Interviewer: The target is a colicin immunity protein, with this sequence: MNDVQNRRILALLDMLYNTLGNKTTCKVCHKYFILILSVMNNLTINYGTETSPELSGISYEDANALITELILFIEDVDAENHEAYPGHLNEIKRILNFAIAA

The starting design is an 84-residue minibinder: MKSKAAQLADLIEELKNSGLSPAEKNARIAEAVAELYPDDPETAKPMERVLAFALSLMAFPGNSPEESEELFRRLMKLIRSVED

The predicted pose of the binder on its target:
Amino acid sequence: MNDVQNRRILALLDMLYNTLGNKTTCKVCHKYFILILSVMNNLTINYGTETSPELSGISYEDANALITELILFIEDVDAENHEAYPGHLNEIKRILNFAIAA
Amino acid sequence: MKSKAAQLADLIEELKNSGLSPAEKNARIAEAVAELYPDDPETAKPMERVLAFALSLMAFPGNSPEESEELFRRLMKLIRSVED
Repeated sequence: MNDVQNRRILALLDMLYNTLGNKTTCKVCHKYFILILSVMNNLTINYGTETSPELSGISYEDANALITELILFIEDVDAENHEAYPGHLNEIKRILNFAIAA
Repeated sequence: MKSKAAQLADLIEELKNSGLSPAEKNARIAEAVAELYPDDPETAKPMERVLAFALSLMAFPGNSPEESEELFRRLMKLIRSVED
């Protein structure tokens, strides 16, 4: 179950990466950011509820770091600051790989 | 004129400060999303989940109240940026 969600997030990141390479408008990129967040929410939404058996995937600290990086990324996409895109993608990937591997 | 996403963000800020139960808040979110995106499930479903996540941030035990409020504000900014 968690492995399926993790693979879905990585696939969405690959689609986002390809979309940015094709000079797609920032509106399409905003929808990918929302979709990534919605899948990640499945990984974290069960914190602190009695129906949450075990959190798997992303720690709360890593989820906060990921949300922050996505927000900074969207700001650079809106500004068409193309030089910043690889750094954002690498950082998102690093956060997800650490969280998934743990 | 406010976008649909900005209207939903306004609702979430209202619900954040309400005395409603989590079930009542989720029902309000589902109703508003269904009204604003009746023919667009590919937008509606992810949006509903992100809105519910935004409310859950205030209950996360690992954050200080200041950290949760800042992250909530940033998430609302992202949601408000979504265009119709």

What does the site look like?

Designer: It is mostly helical. The target offers hydrophobic side chains such as I34, L37, M40, I67 and I71, polar ones such as S38, N41 and N64, and two tyrosines, Y47 and Y60. Every structure and binding outcome discussed here is computed rather than measured.

Interviewer: Suppose the binder gets I79->T, in helix 4. What happens to binding?

Designer: The starting design has no reliable placement on the target, so its residues have no known partners. Predicted binding decreases. The candidate cannot be placed either, though threonine's lower preference for helices might play a part.

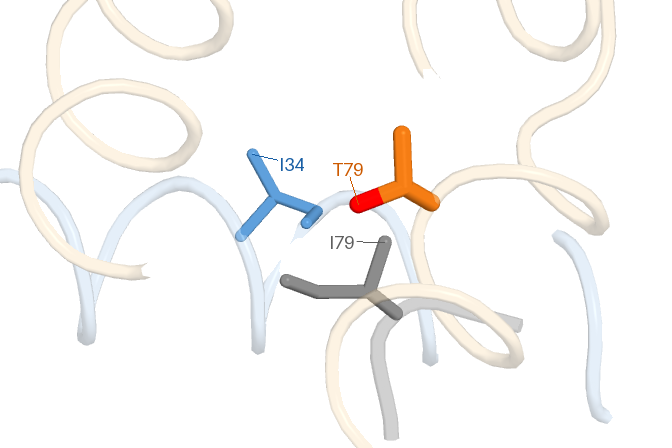
Binder mutation I79->T is shown with target I34, with the old side chain gray, the new one orange and target residues blue. Dashes in these pictures mark polar contacts in a single prediction; the description keeps to bonds found in a majority of the models.

Interviewer: Evaluate F53->A/R74->A, in helices 3 and 4: better binder, worse binder, or equivalent?

Designer: A worse binder, by prediction. Two large side chains shrink to methyl groups together and the pose remains uncertain, so neither can be singled out.

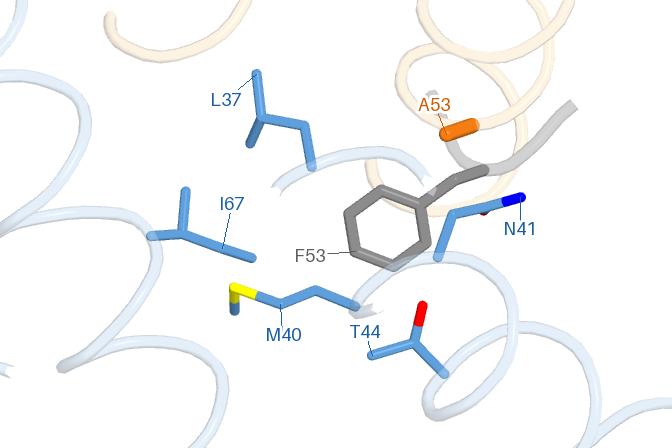
Binder mutation F53->A is shown with target L37, M40, N41, T44 and I67.

Interviewer: Say what E83->P, in the binder's tail, does to the interaction.

Designer: Nothing notable; the computed interaction is about the same, still without a dependable pose. The starting design remains the running best.

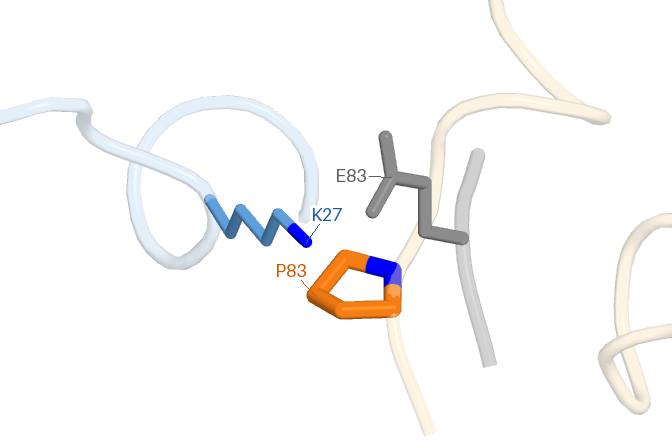
Binder mutation E83->P is shown with target K27.

Interviewer: True or false: F60->V/R74->W, in a loop and helix 4, binds less tightly than the running best.

Designer: True, it is predicted to bind less tightly. One position loses an aromatic ring and the other trades its charge for one, but no trustworthy contacts show which matters.

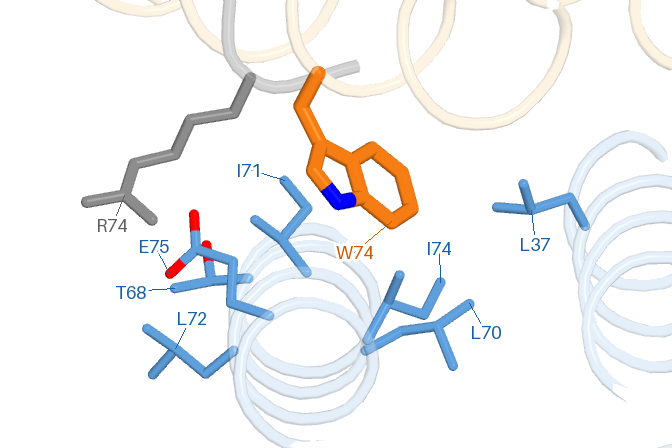
Binder mutation R74->W is shown with target residues including L37, I71, I74 and E75.

Interviewer: What happens with V50->Y, in helix 3?

Designer: Modelled binding decreases. Tyrosine may be too bulky here, although that is a guess while the pose is unresolved.

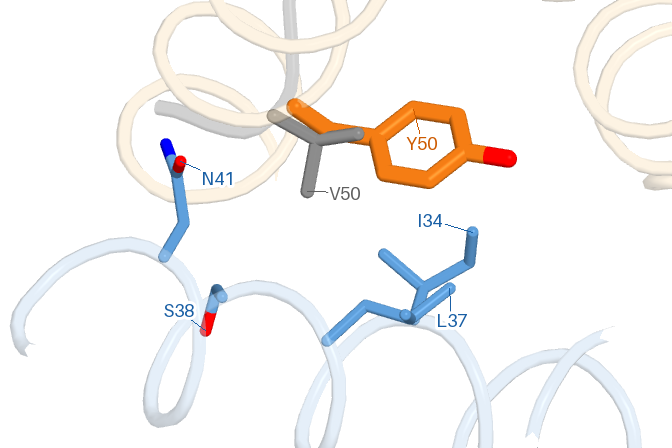
Binder mutation V50->Y is shown with target I34, L37, S38 and N41.

Interviewer: Is L57->M, also in helix 3, better, worse, or equivalent?

Designer: Equivalent in the prediction. Exchanging similarly sized hydrophobic side chains plausibly changes little, and the placement stays uncertain.

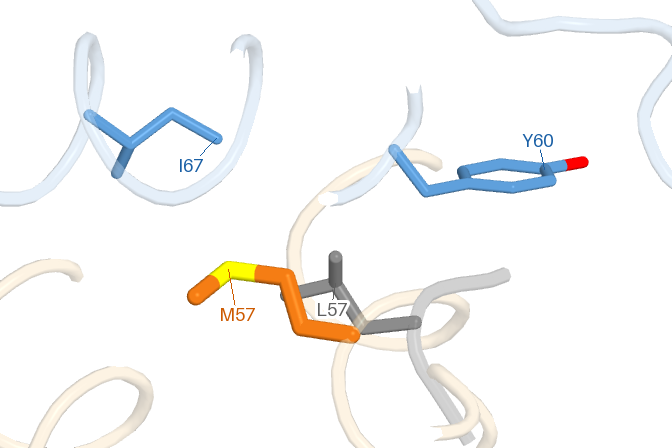
Binder mutation L57->M is shown with target Y60 and I67.

Interviewer: What does L78->K, in helix 4, do to the interaction?

Designer: It loosens the predicted interaction. A charge would be costly if this leucine's position is buried, but there is no firm pose to confirm that.

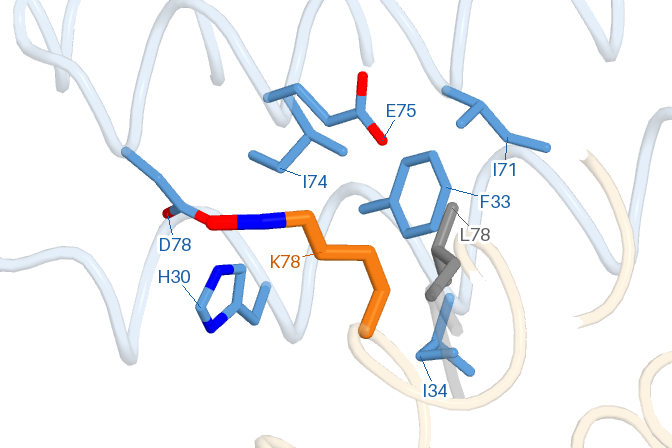
Binder mutation L78->K is shown with target residues including H30, F33, I71 and I74.

Interviewer: True or false: R74->M, on its own, weakens binding.

Designer: True, as modelled, again with no settled pose. Methionine keeps much of arginine's length, which suggests the charged tip is useful.

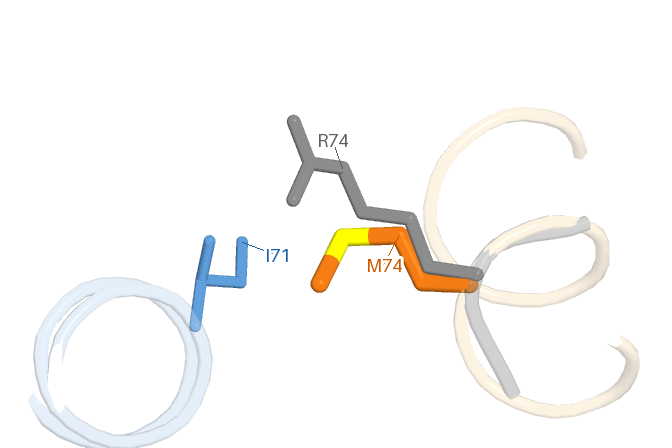
Binder mutation R74->M is shown with target I71, with the old binder laid onto the new pose.

Interviewer: Suppose we introduce N63->L, in the loop before helix 4. What happens?

Designer: Binding is expected to decrease. Leucine gives up asparagine's side-chain hydrogen bonding, but there are no reliable contacts to explain the result.

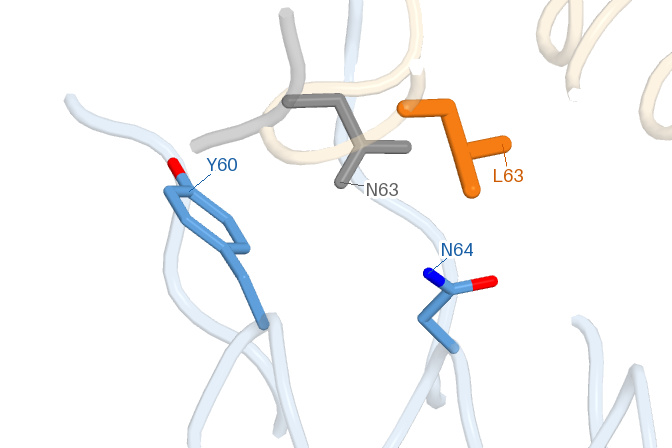
Binder mutation N63->L is shown with target Y60 and N64.

Interviewer: Evaluate R49->N/L71->K, in helices 3 and 4.

Designer: Neither old residue has an assignable partner. The candidate is predicted to be a far better binder and becomes the running best, now with a credible pose. Binder N49 rests against target S38 and hydrogen-bonds to it. Binder K71 hydrogen-bonds to target N64 and T68 and lies against I71.

Lysine seems to suit that mixed patch, offering a hydrocarbon stem to the isoleucine and an amine to the polar groups. Asparagine may fit where arginine is too long. Since they arrive together, neither gets the credit alone.

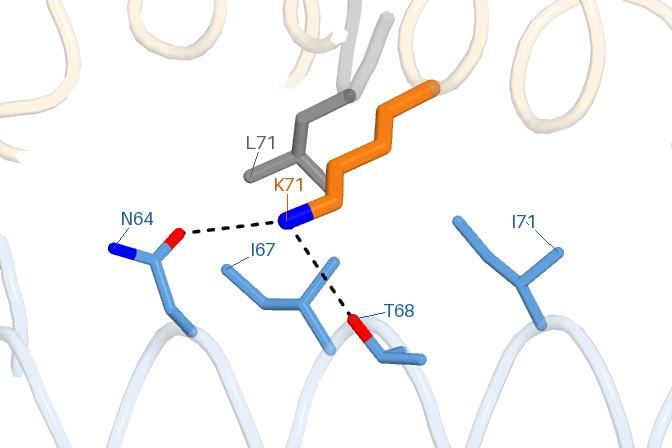
Binder mutation L71->K is shown with target N64, I67, T68 and I71.

Interviewer: Say what F60->M does to the interaction.

Designer: From its loop, binder F60 touches target T44, Y47, A63, N64 and I67. With methionine, the predicted interaction holds about level. M60 exchanges target T44 for Y60 and keeps the rest, while binder L57 gains contact with target I67. A long, flexible hydrophobic chain apparently can stand in for the ring. The running best keeps F60.

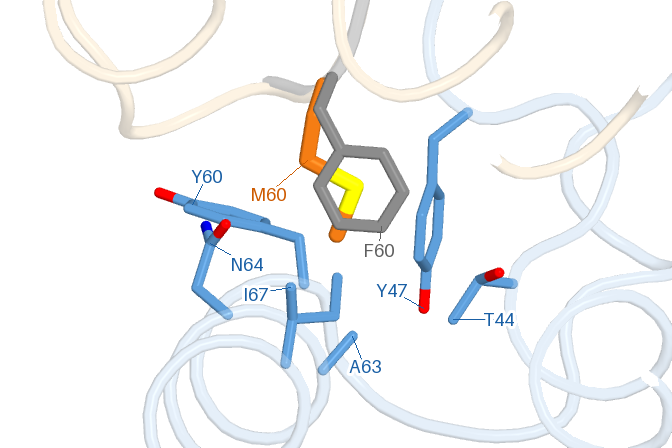
Binder mutation F60->M is shown with target T44, Y47, Y60, A63, N64 and I67.

Interviewer: True or false: N49->S binds less tightly than the running best.

Designer: Binder N49 has that contact and hydrogen bond with target S38. False; computed binding is roughly equal. Serine still touches S38 without the hydrogen bond, so that bond appears dispensable. N49 stays.

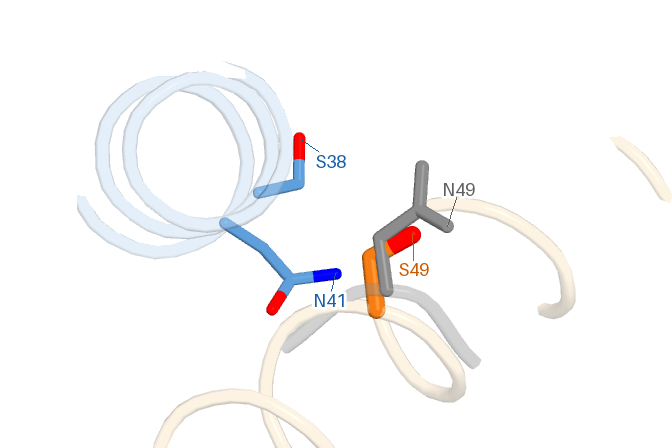
Binder mutation N49->S is shown with target S38 and N41.

Interviewer: What happens to binding with P61->A?

Designer: Binder P61, in the loop, sits against target Y47 and Y60, and its backbone hydrogen-bonds to target N64. Predicted binding decreases. Alanine only grazes Y60, and the losses spread: binder F53 leaves target L37 and M40, and binder L75 leaves L37. Proline's rigid ring probably both fits the tyrosines and shapes the loop so that the neighboring helices seat well.

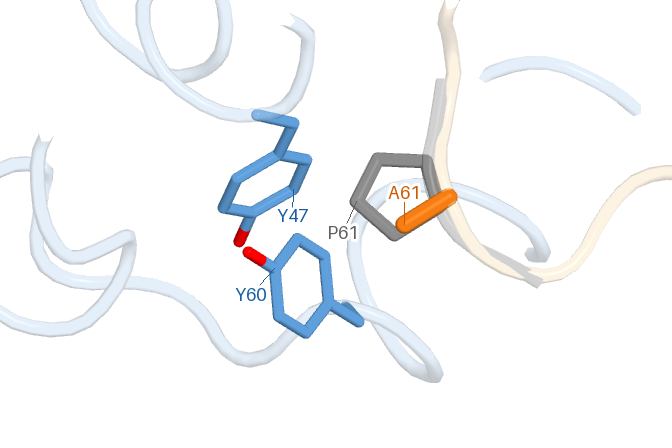
Binder mutation P61->A is shown with target Y47 and Y60.

Interviewer: Evaluate V50->A: better, worse, or equivalent?

Designer: Binder V50, in helix 3, contacts target I34, L37 and S38. The prediction is a better binder, and this becomes the running best. Alanine keeps I34 and L37 and no longer touches S38. The helices may approach so closely here that a methyl group supplies the hydrophobic contact with less crowding.

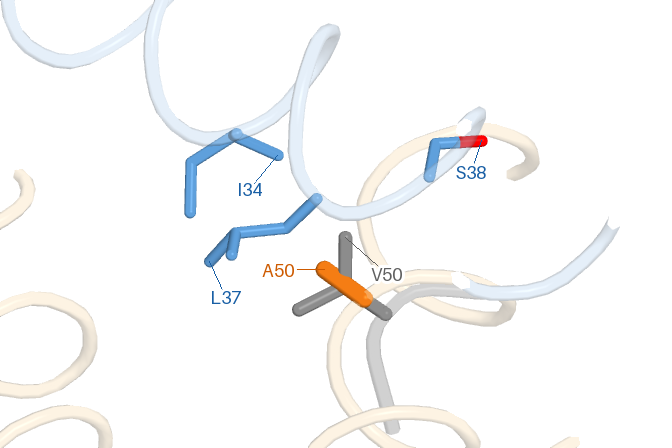
Binder mutation V50->A is shown with target I34, L37 and S38.

Interviewer: What does F60->V do to the interaction as a single mutation?

Designer: Binder F60 still spans target T44, Y47, A63, N64 and I67. Valine loosens the modelled interaction. It reaches only Y47. Elsewhere, binder F53 picks up target T44, and binder K71 shifts its hydrogen bond from target N64 to T68. Valine is probably too short for a patch that phenylalanine and methionine can both cover.

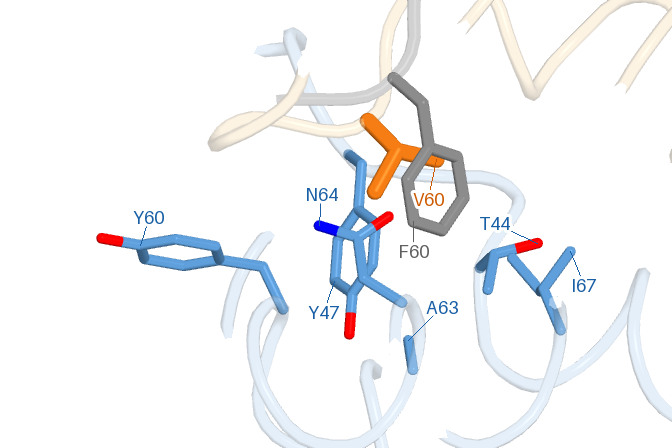
Binder mutation F60->V is shown with target T44, Y47, Y60, A63, N64 and I67.

Interviewer: True or false: N49->T binds less tightly than the running best.

Designer: Binder N49's partner is again target S38, hydrogen bond included. True, the prediction is weaker binding. Threonine touches target S38 and N41 without that bond, and binder A50 loses target I34. Because serine also lacks the bond and is tolerated, the likelier cause is threonine's branching next to the backbone, which may nudge helix 3 out of position.

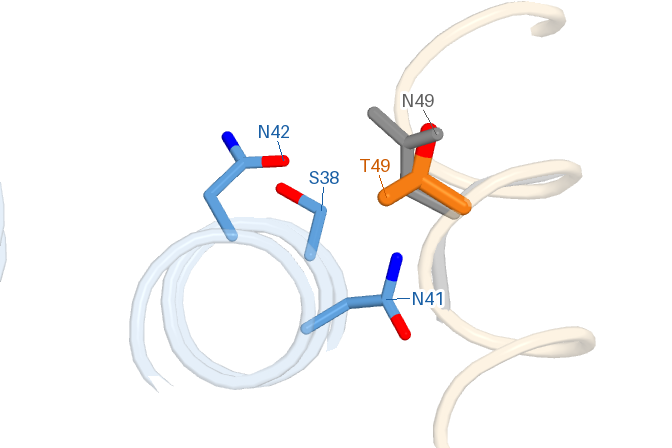
Binder mutation N49->T is shown with target S38, N41 and N42.

Interviewer: Suppose N49->R/A50->L goes in. What happens to binding?

Designer: Beforehand, binder N49 bonds to target S38, and binder A50 meets target I34 and L37. Predicted binding decreases sharply. The new residues touch the same partners, but the S38 hydrogen bond is gone. Binder F53 loses target L37 and its backbone hydrogen bond to N41, and binder F60 loses target T44, although binder K71 gains a bond to target T68. The combined bulk may wedge helix 3 outward; each mutation's share is unknown.

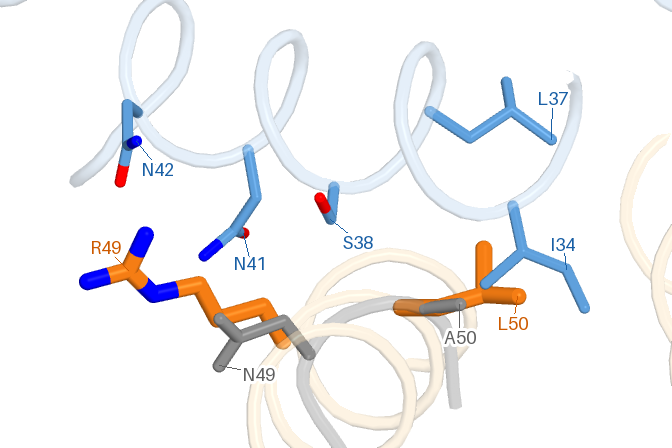
Binder mutations N49->R/A50->L are shown with target I34, L37, S38, N41 and N42.

Interviewer: Evaluate N49->V: better, worse, or equivalent?

Designer: This also replaces the asparagine bonded to target S38. A far worse binder, as computed. Valine contacts target S38 and N41, while binder A50 loses target I34, binder F53 loses its backbone bond to target N41, and binder K71 comes off target I71. New contacts from binder L78 to target I71 and E75, and from binder V82 to target H30, do not compensate. Valine branches like threonine but has no hydroxyl for these polar neighbors, which may explain the larger penalty.

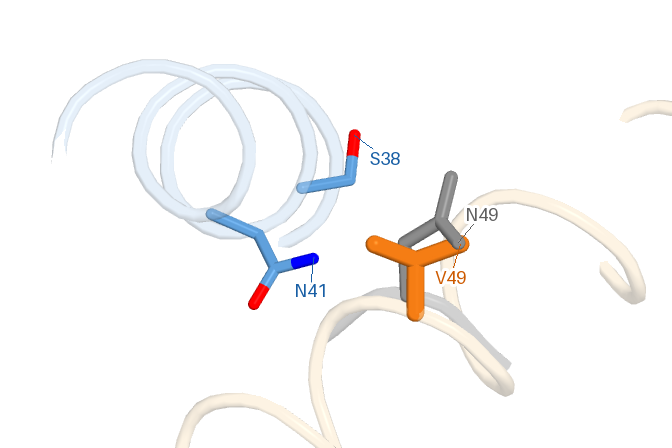
Binder mutation N49->V is shown with target S38 and N41.

Interviewer: Which design comes out best overall?

Designer: The one carrying R49->N/V50->A/L71->K, which has a confidently modelled interface and is predicted to bind far better than the start: MKSKAAQLADLIEELKNSGLSPAEKNARIAEAVAELYPDDPETAKPMENALAFALSLMAFPGNSPEESEEKFRRLMKLIRSVED

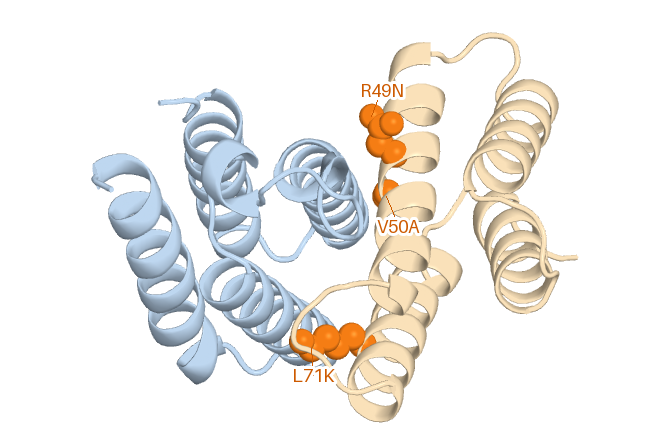
The whole final complex is shown with the target pale blue, the binder pale orange and the side chains that differ from the start as orange spheres.

Interviewer: So what does this target want from a binder?

Designer: The predictions favor compact side chains where helix 3 meets target I34, L37 and S38: alanine at binder position 50, and asparagine or serine at 49. In the binder's loop, they favor phenylalanine or methionine at 60, and proline at 61 against the target's tyrosines. Lysine at binder position 71 appears to suit target N64 and I71, though its effect is never isolated.

In the final model, binder F53, L57, L75 and L78 cover a hydrophobic surface that includes target F33, L37, M40, I67 and I71. Binder N63 hydrogen-bonds to target N64, and binder R74 and E83 form salt bridges with target E75 and K27, respectively. These roles are less certain, since any mutations there precede a reliable pose.

The predictions argue against threonine or valine at binder position 49, added bulk across 49 and 50, a short side chain at 60, and giving up the proline at 61.